# A nanobody against a helical face of muconolactone Delta-isomerase

The surface this nanobody covers on bacterial muconolactone Delta-isomerase is mostly helical, with valine and leucine side chains lying among charged and polar ones. All the complexes here are computer models, and every binding outcome is predicted from them rather than measured.

Target sequence: MEFLVFMELTKTIEGGSKKEVVLREQERLRSRQLSEKGVLLRLWRVPGRRANWGIWNANSCDELHDAIVSLPLFHYMTITVHPLASHPNDPIPLYSGAGK

Starting nanobody: QVQLVETGGGLVQAGGSLRLSCAASGRDFERLVMAWFRQAPGTEREFVALILPLGNTFYADSVKGRFVISRDNDKNMAYLQMNSLKSEDTAIYYCGARDLFELEDIDDVEDIAYWGQGTQVTVSS

This is the structural model for those sequences.
Amino acid sequence: MEFLVFMELTKTIEGGSKKEVVLREQERLRSRQLSEKGVLLRLWRVPGRRANWGIWNANSCDELHDAIVSLPLFHYMTITVHPLASHPNDPIPLYSGAGK
Amino acid sequence: QVQLVETGGGLVQAGGSLRLSCAASGRDFERLVMAWFRQAPGTEREFVALILPLGNTFYADSVKGRFVISRDNDKNMAYLQMNSLKSEDTAIYYCGARDLFELEDIDDVEDIAYWGQGTQVTVSS
Repeated sequence: MEFLVFMELTKTIEGGSKKEVVLREQERLRSRQLSEKGVLLRLWRVPGRRANWGIWNANSCDELHDAIVSLPLFHYMTITVHPLASHPNDPIPLYSGAGK
Repeated sequence: QVQLVETGGGLVQAGGSLRLSCAASGRDFERLVMAWFRQAPGTEREFVALILPLGNTFYADSVKGRFVISRDNDKNMAYLQMNSLKSEDTAIYYCGARDLFELEDIDDVEDIAYWGQGTQVTVSS
């Protein structure tokens, strides 16, 4: 199941610049782990904002929620989730051969 | 379940250089924060330098500009290049490690989970 997820860093990271450096390294390594597990599929920067759009893969809303809250920066972000269903007119089988 | 072994200590003249090495064995070196602490006789173990898994570094003010910490994730090694050594740098140097996801305070000796046995550095005038 795929989800379109918007994330924006909207809260100040308190505790000084050292804490922020540690949190950002933790975030990068956790994101790498989620990508290696096939949970985080795509991630895009929103130009000019501390925000991203991502495609996430999970078997349920509970599984997705657990993956999102595992992010070290979770408590500093505003997050919106858009569940995606299959569309019968999806052109991917026509252009990619993925159905074969 | 991390074991740390320091090498490279010894006697050096003031103004000289020395490179310490720390070999880590065990699991998940790529997640370890690696650090160097030192202890002179009659003092508490003090923070020297720390390097995060992705290469961000922190130094004590007393060593900034003179010491360089580095790591080689392929060899499971951390290094401390010590330049412009002073007599005040005489101490036993300890390699320390902590899982990045368990780290709370960067320069706190109590936050280090694994220690080596130490290597003596003596700076003569």

Residues are numbered sequentially along each chain, without an antibody numbering scheme. Initially, the binder's CDR2 loop lies over target K18, V21, V22, E25, R28 and L29, while CDR3 shares part of that face and extends to target Q26 and R30. Each variant is made from, and compared with, the best design so far.

## CDR2 around target E25

Are L52→R and P53→L harmful or helpful? Very harmful, the prediction says. Binder L52 originally rests against target V22 and E25, and P53 against target L29, but the variant cannot be placed reliably. Burying a charge or losing proline's stiffness might be responsible. The starting design stays.

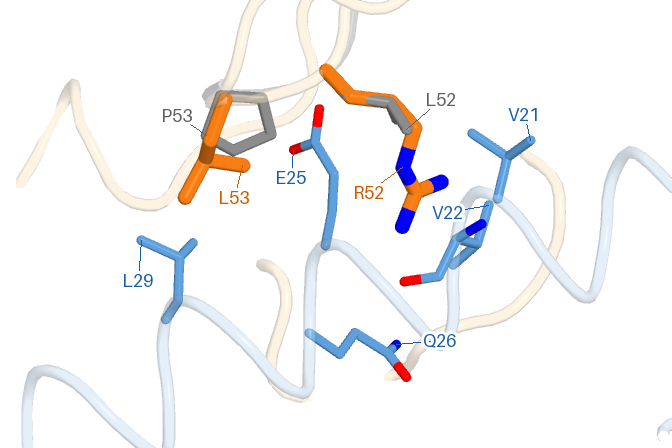
L52→R and P53→L laid onto the earlier pose near target V22, E25 and L29, with old side chains gray, new ones orange and target residues blue. Throughout, dashed lines are the polar contacts of just the one model drawn; the text counts only contacts that most of the models share.

Should we prioritize L54→I with L103→H? No, predicted binding falls sharply. Isoleucine keeps leucine's contacts with target E25, R28 and L29, whereas histidine in CDR3 loses the contact with target V22. That lost hydrophobic packing may matter, though isoleucine's different branching could also contribute.

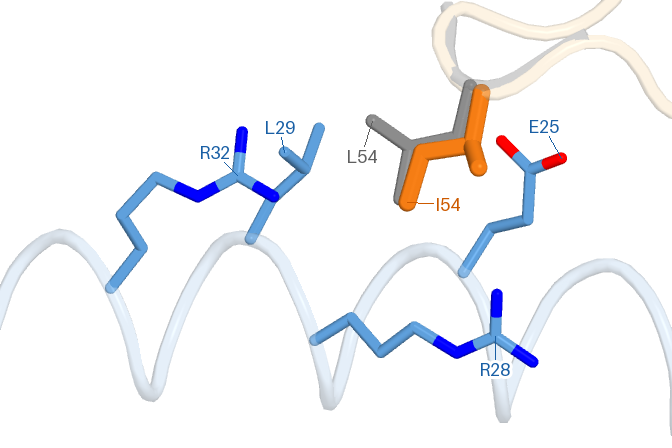
L54→I beside target E25, R28, L29 and R32.

Would the nanobody bind better or worse after L54→F and N56→S? Better, in the model. Phenylalanine keeps leucine's contacts and also reaches target R32, plausibly because a broad ring lies well against long arginine side chains. Serine gives up target V21 but preserves the hydrogen bonds to E25. Meanwhile, binder R31 replaces P53 against target L29. Either mutation could supply the gain, and both are carried forward.

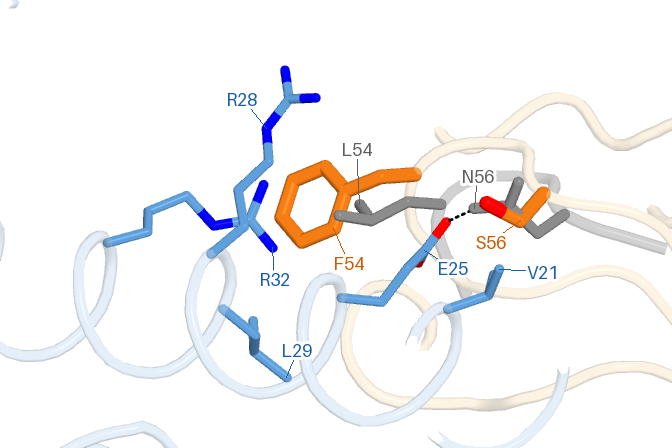
L54→F and N56→S with target V21, E25, R28, L29 and R32.

## CDR3 near target Q26 and L29

Do S56→H and F101→M hurt or help? They are predicted to hurt. Histidine touches target V21 and still hydrogen-bonds to E25, but binder positions 55 and 56 lose their backbone bonds to that glutamate. Methionine keeps target Q26, L29 and R30 while losing Q33. A new backbone bond from binder L103 to target Q26 apparently does not compensate.

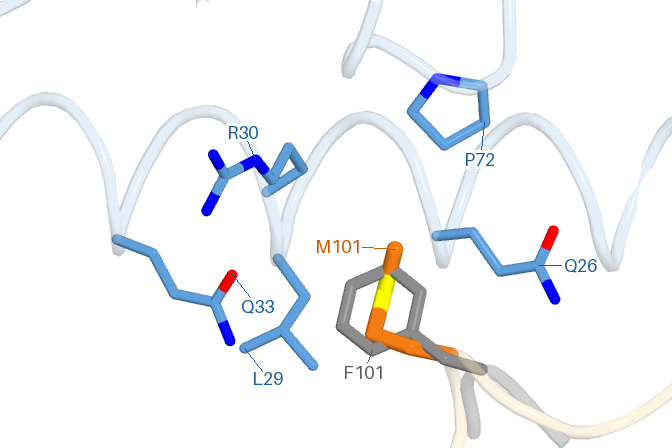
F101→M among target Q26, L29, R30 and Q33.

Does F101→A with I106→T deserve priority? Not particularly, since expected binding is about the same. Where phenylalanine covers target Q26, L29, R30 and Q33, alanine only grazes L29, and threonine loses isoleucine's contact with target K18. Other binder residues may make up the difference: E110 forms a salt bridge with target K18, V109 takes over target V22 from L103, and L103's backbone bonds to target Q26. Neither mutation is kept.

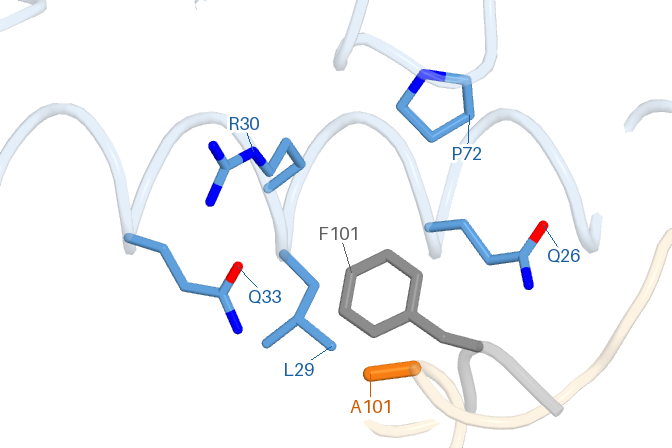
F101→A facing target Q26, L29, R30 and Q33.

## The middle of the helical face

Is binding stronger or weaker after L52→F and F54→W? Much weaker, by prediction. Binder L52 fits against target V22 and E25, and F54 spans target E25, R28, L29 and R32. With both enlarged, no dependable arrangement emerges, so crowding is only a guess.

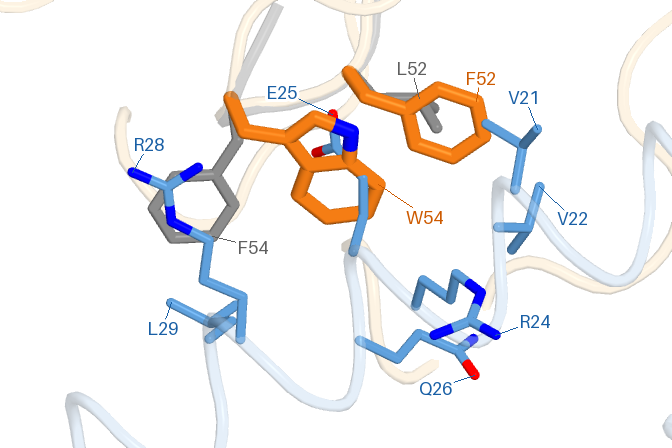
L52→F and F54→W superimposed on the earlier pose, near target V22, E25, R28 and L29.

Are L100→F and I106→L a help or a hindrance? A large hindrance, according to the model. Binder L100 ordinarily nestles among target E25, Q26 and L29, with a backbone bond to Q26, while I106 meets target K18. The variant has no trustworthy position. A rigid ring may not fit at 100, but the two effects cannot be separated.

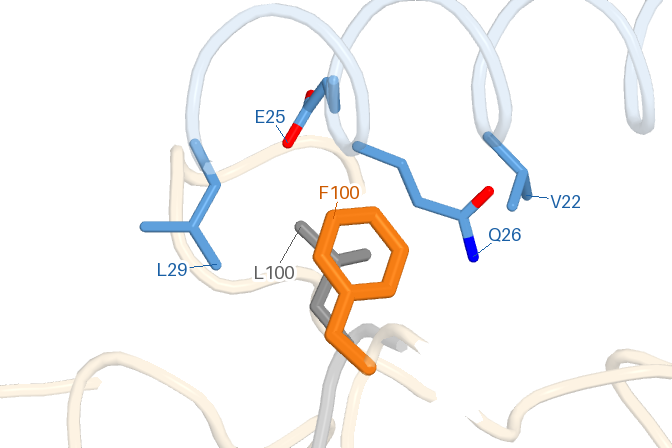
L100→F beside target V22, E25, Q26 and L29.

Should L52→I with F54→L be high on our list to make? No, computed binding drops steeply, and the nanobody's placement becomes uncertain. Both residues stay hydrophobic, so shape is a likely issue. Isoleucine branches closer to the backbone than the leucine that meets target V22, and position 54 gives up the ring that reaches target R32.

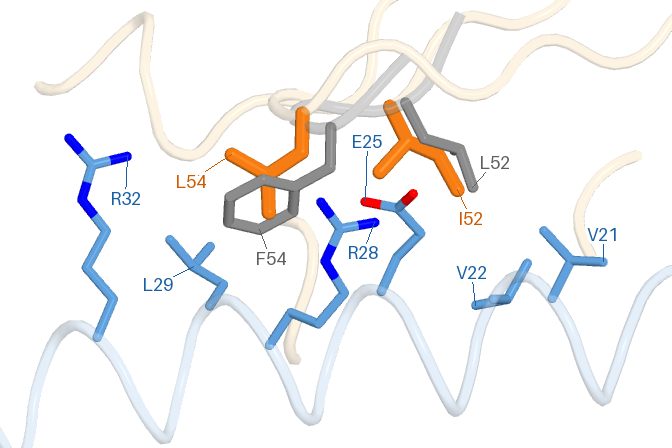
L52→I and F54→L with target V22, E25, R28, L29 and R32.

Would F54→D and S56→H leave binding better or worse? Far worse, the model suggests. Aspartate retains the backbone bond to target E25 but puts a negative charge beside it, and abandons target R28, L29 and R32. Histidine now touches only target V21, and binder positions 55 and 56 no longer bond to target E25. Repulsion and lost contacts probably act together.

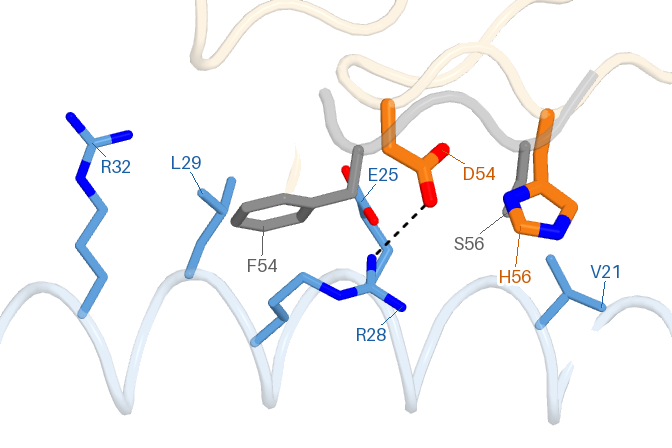
F54→D and S56→H near target V21, E25, R28, L29 and R32.

## The aromatic side chains and their neighbors

Is pairing R31→K with F54→W harmful or helpful? It is predicted to be very harmful. Binder R31 and F54 both lean on target L29 beforehand, and afterward there is no convincing complex to inspect. Charge and aromatic character are conserved, which hints that size or shape matters.

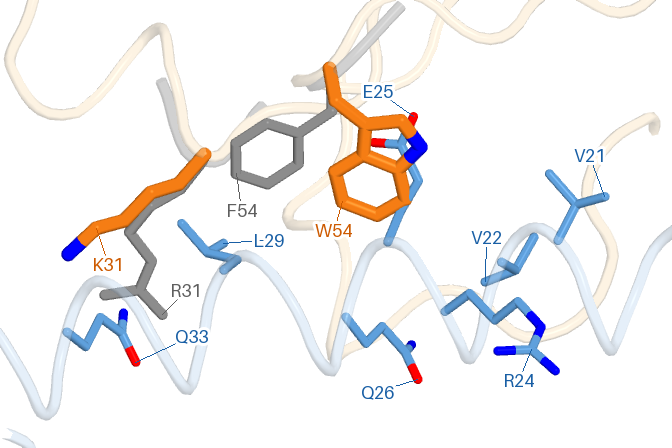
R31→K and F54→W laid onto the earlier pose, with target E25, Q26, L29 and Q33.

Should we favor a binder carrying F58→L and F101→L? No, its predicted binding is much poorer, and it sits differently on the target. Binder position 58 loses target K18 and V21, while position 101 leaves target Q26, L29, R30 and Q33 for H75. The rings may help hold the original orientation from opposite ends of the site.

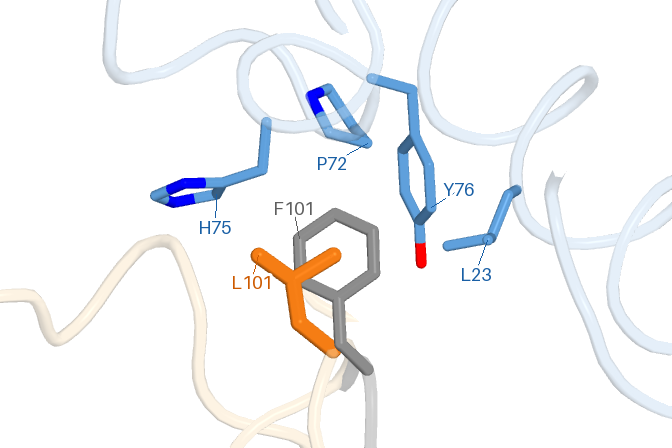
F101→L with the old binder laid onto the new pose, near target L23, P72, H75 and Y76.

Does the nanobody fare better or worse with F54→W and F101→E? Far worse in the prediction, with no reliable docking position. Glutamate puts a charge where a ring covers target L29, and tryptophan adds bulk near target R28 and R32. Tryptophan at 54 recurs in poor variants, which makes it suspect, although it always has a companion mutation.

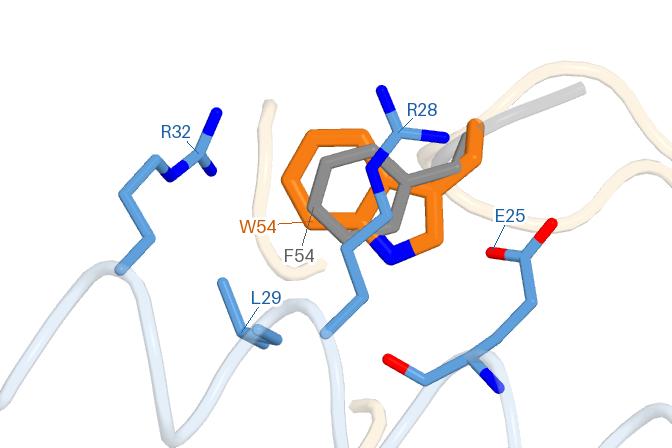
F54→W superimposed on the earlier pose beside target E25, R28, L29 and R32.

Do F54→N and G55→Y do harm or good? A great deal of harm, as modeled. Asparagine hydrogen-bonds to target E25 but loses R28, L29 and R32, and tyrosine makes no lasting contact. Binder positions 55 and 56 lose their bonds to target E25, and binder R31 leaves target L29. Glycine may permit a turn that tyrosine cannot easily adopt.

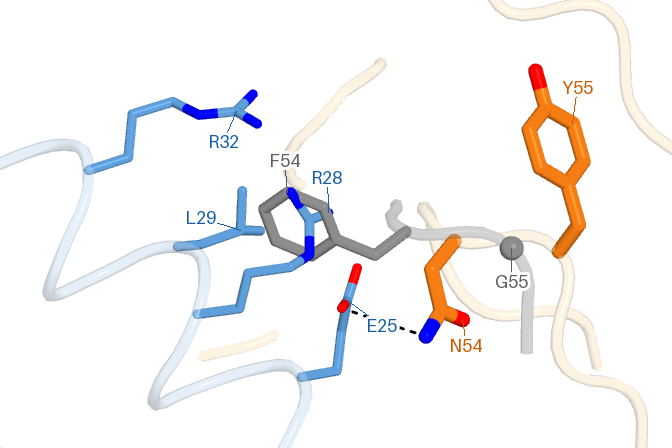
F54→N and G55→Y near target E25, R28, L29 and R32.

## The ends of the site, at target K18 and Q33

Is there reason to prioritize R98→K with I106→V? Little, because predicted binding is essentially unchanged. Neither residue at binder position 98 steadily touches the target, and valine still reaches target K18. Binder D105 gains packing against target K18 and K19, while binder L52, S56 and F58 each lose some. These shifts may cancel, and the best design so far stands.

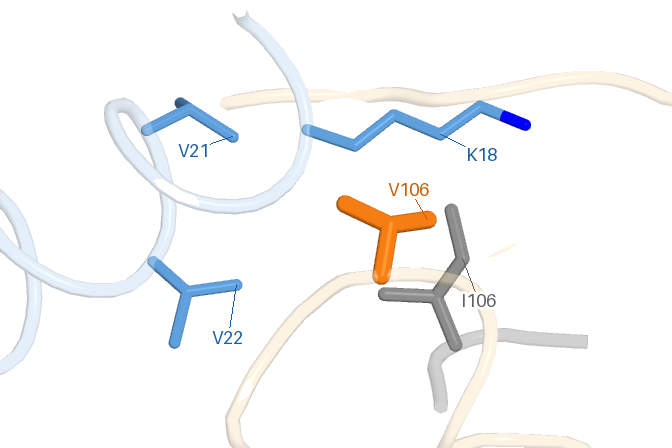
I106→V beside target K18, V21 and V22.

Would binding improve or decline after F101→L and I106→V? Neither, as it is expected to be similar, so they are not kept. Leucine holds target Q26 and L29 but loses R30 and Q33, and valine retains target K18. Binder D107 gains a salt bridge to that lysine and L103 a backbone bond to target Q26, while binder S56 loses its packing on target E25. Since leucine at 101 is tolerated here, the earlier change of orientation may reflect F58→L or the loss of both rings together.

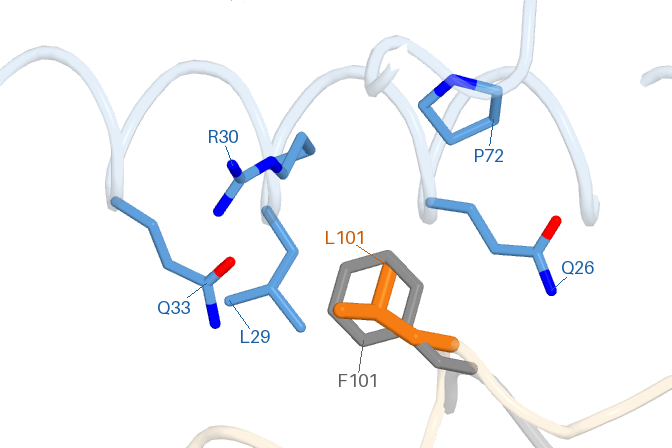
F101→L facing target Q26, L29, R30 and Q33.

Are R31→E and V33→A, both in CDR1, harmful or helpful? Helpful, the prediction indicates. Like arginine, glutamate lies against target L29, and it adds a hydrogen bond to target Q33. Its negative charge may also suit this arginine-rich end of the site. Binder position 33 has no steady contact before or after, so contacts cannot explain any part it plays. Both mutations are kept.

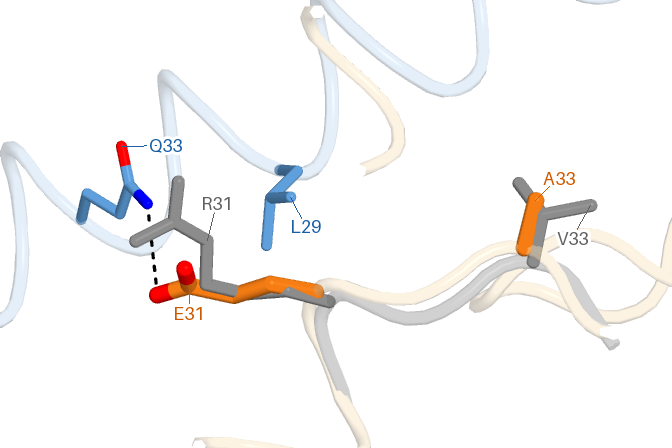
R31→E and V33→A with target L29 and Q33.

## The whole interface

The best design overall carries R31→E, V33→A, L54→F and N56→S, and is predicted to bind better than the start. Its confidently modeled interface also includes a salt bridge from binder E30 to target R32.

Final nanobody: QVQLVETGGGLVQAGGSLRLSCAASGRDFEELAMAWFRQAPGTEREFVALILPFGSTFYADSVKGRFVISRDNDKNMAYLQMNSLKSEDTAIYYCGARDLFELEDIDDVEDIAYWGQGTQVTVSS

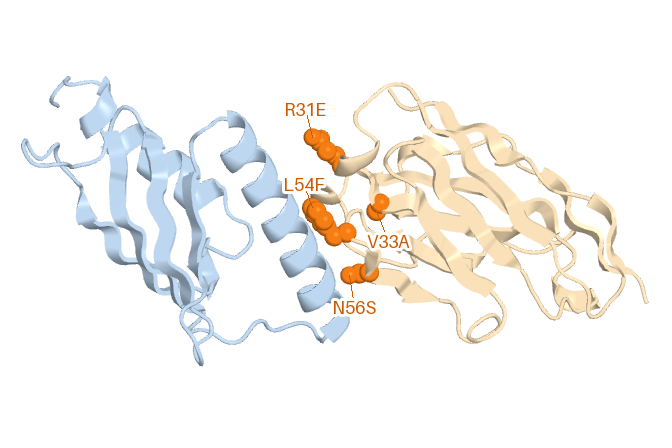
The final complex, with the target pale blue, the binder pale orange and side chains that differ from the start shown as orange spheres.

So what does this target want from a binder? The mutations come in pairs, so preferences at single positions remain inferences. The predictions favor a CDR2 that hydrogen-bonds to target E25, with phenylalanine at 54 reaching target R32, glycine at 55 and a small polar serine at 56. They favor keeping binder leucines 52, 100 and 103 along target V22 to L29, and binder F58 over target K18 and V21. In CDR1, they favor glutamate at 31 together with alanine at 33. Binder positions 101 and 106 look more forgiving and can accept smaller side chains, though without a predicted gain.

The same predictions argue against tryptophan, aspartate or asparagine at 54, bulky residues at 55 or 56, replacing those leucines, and removing the rings at 58 and 101 together.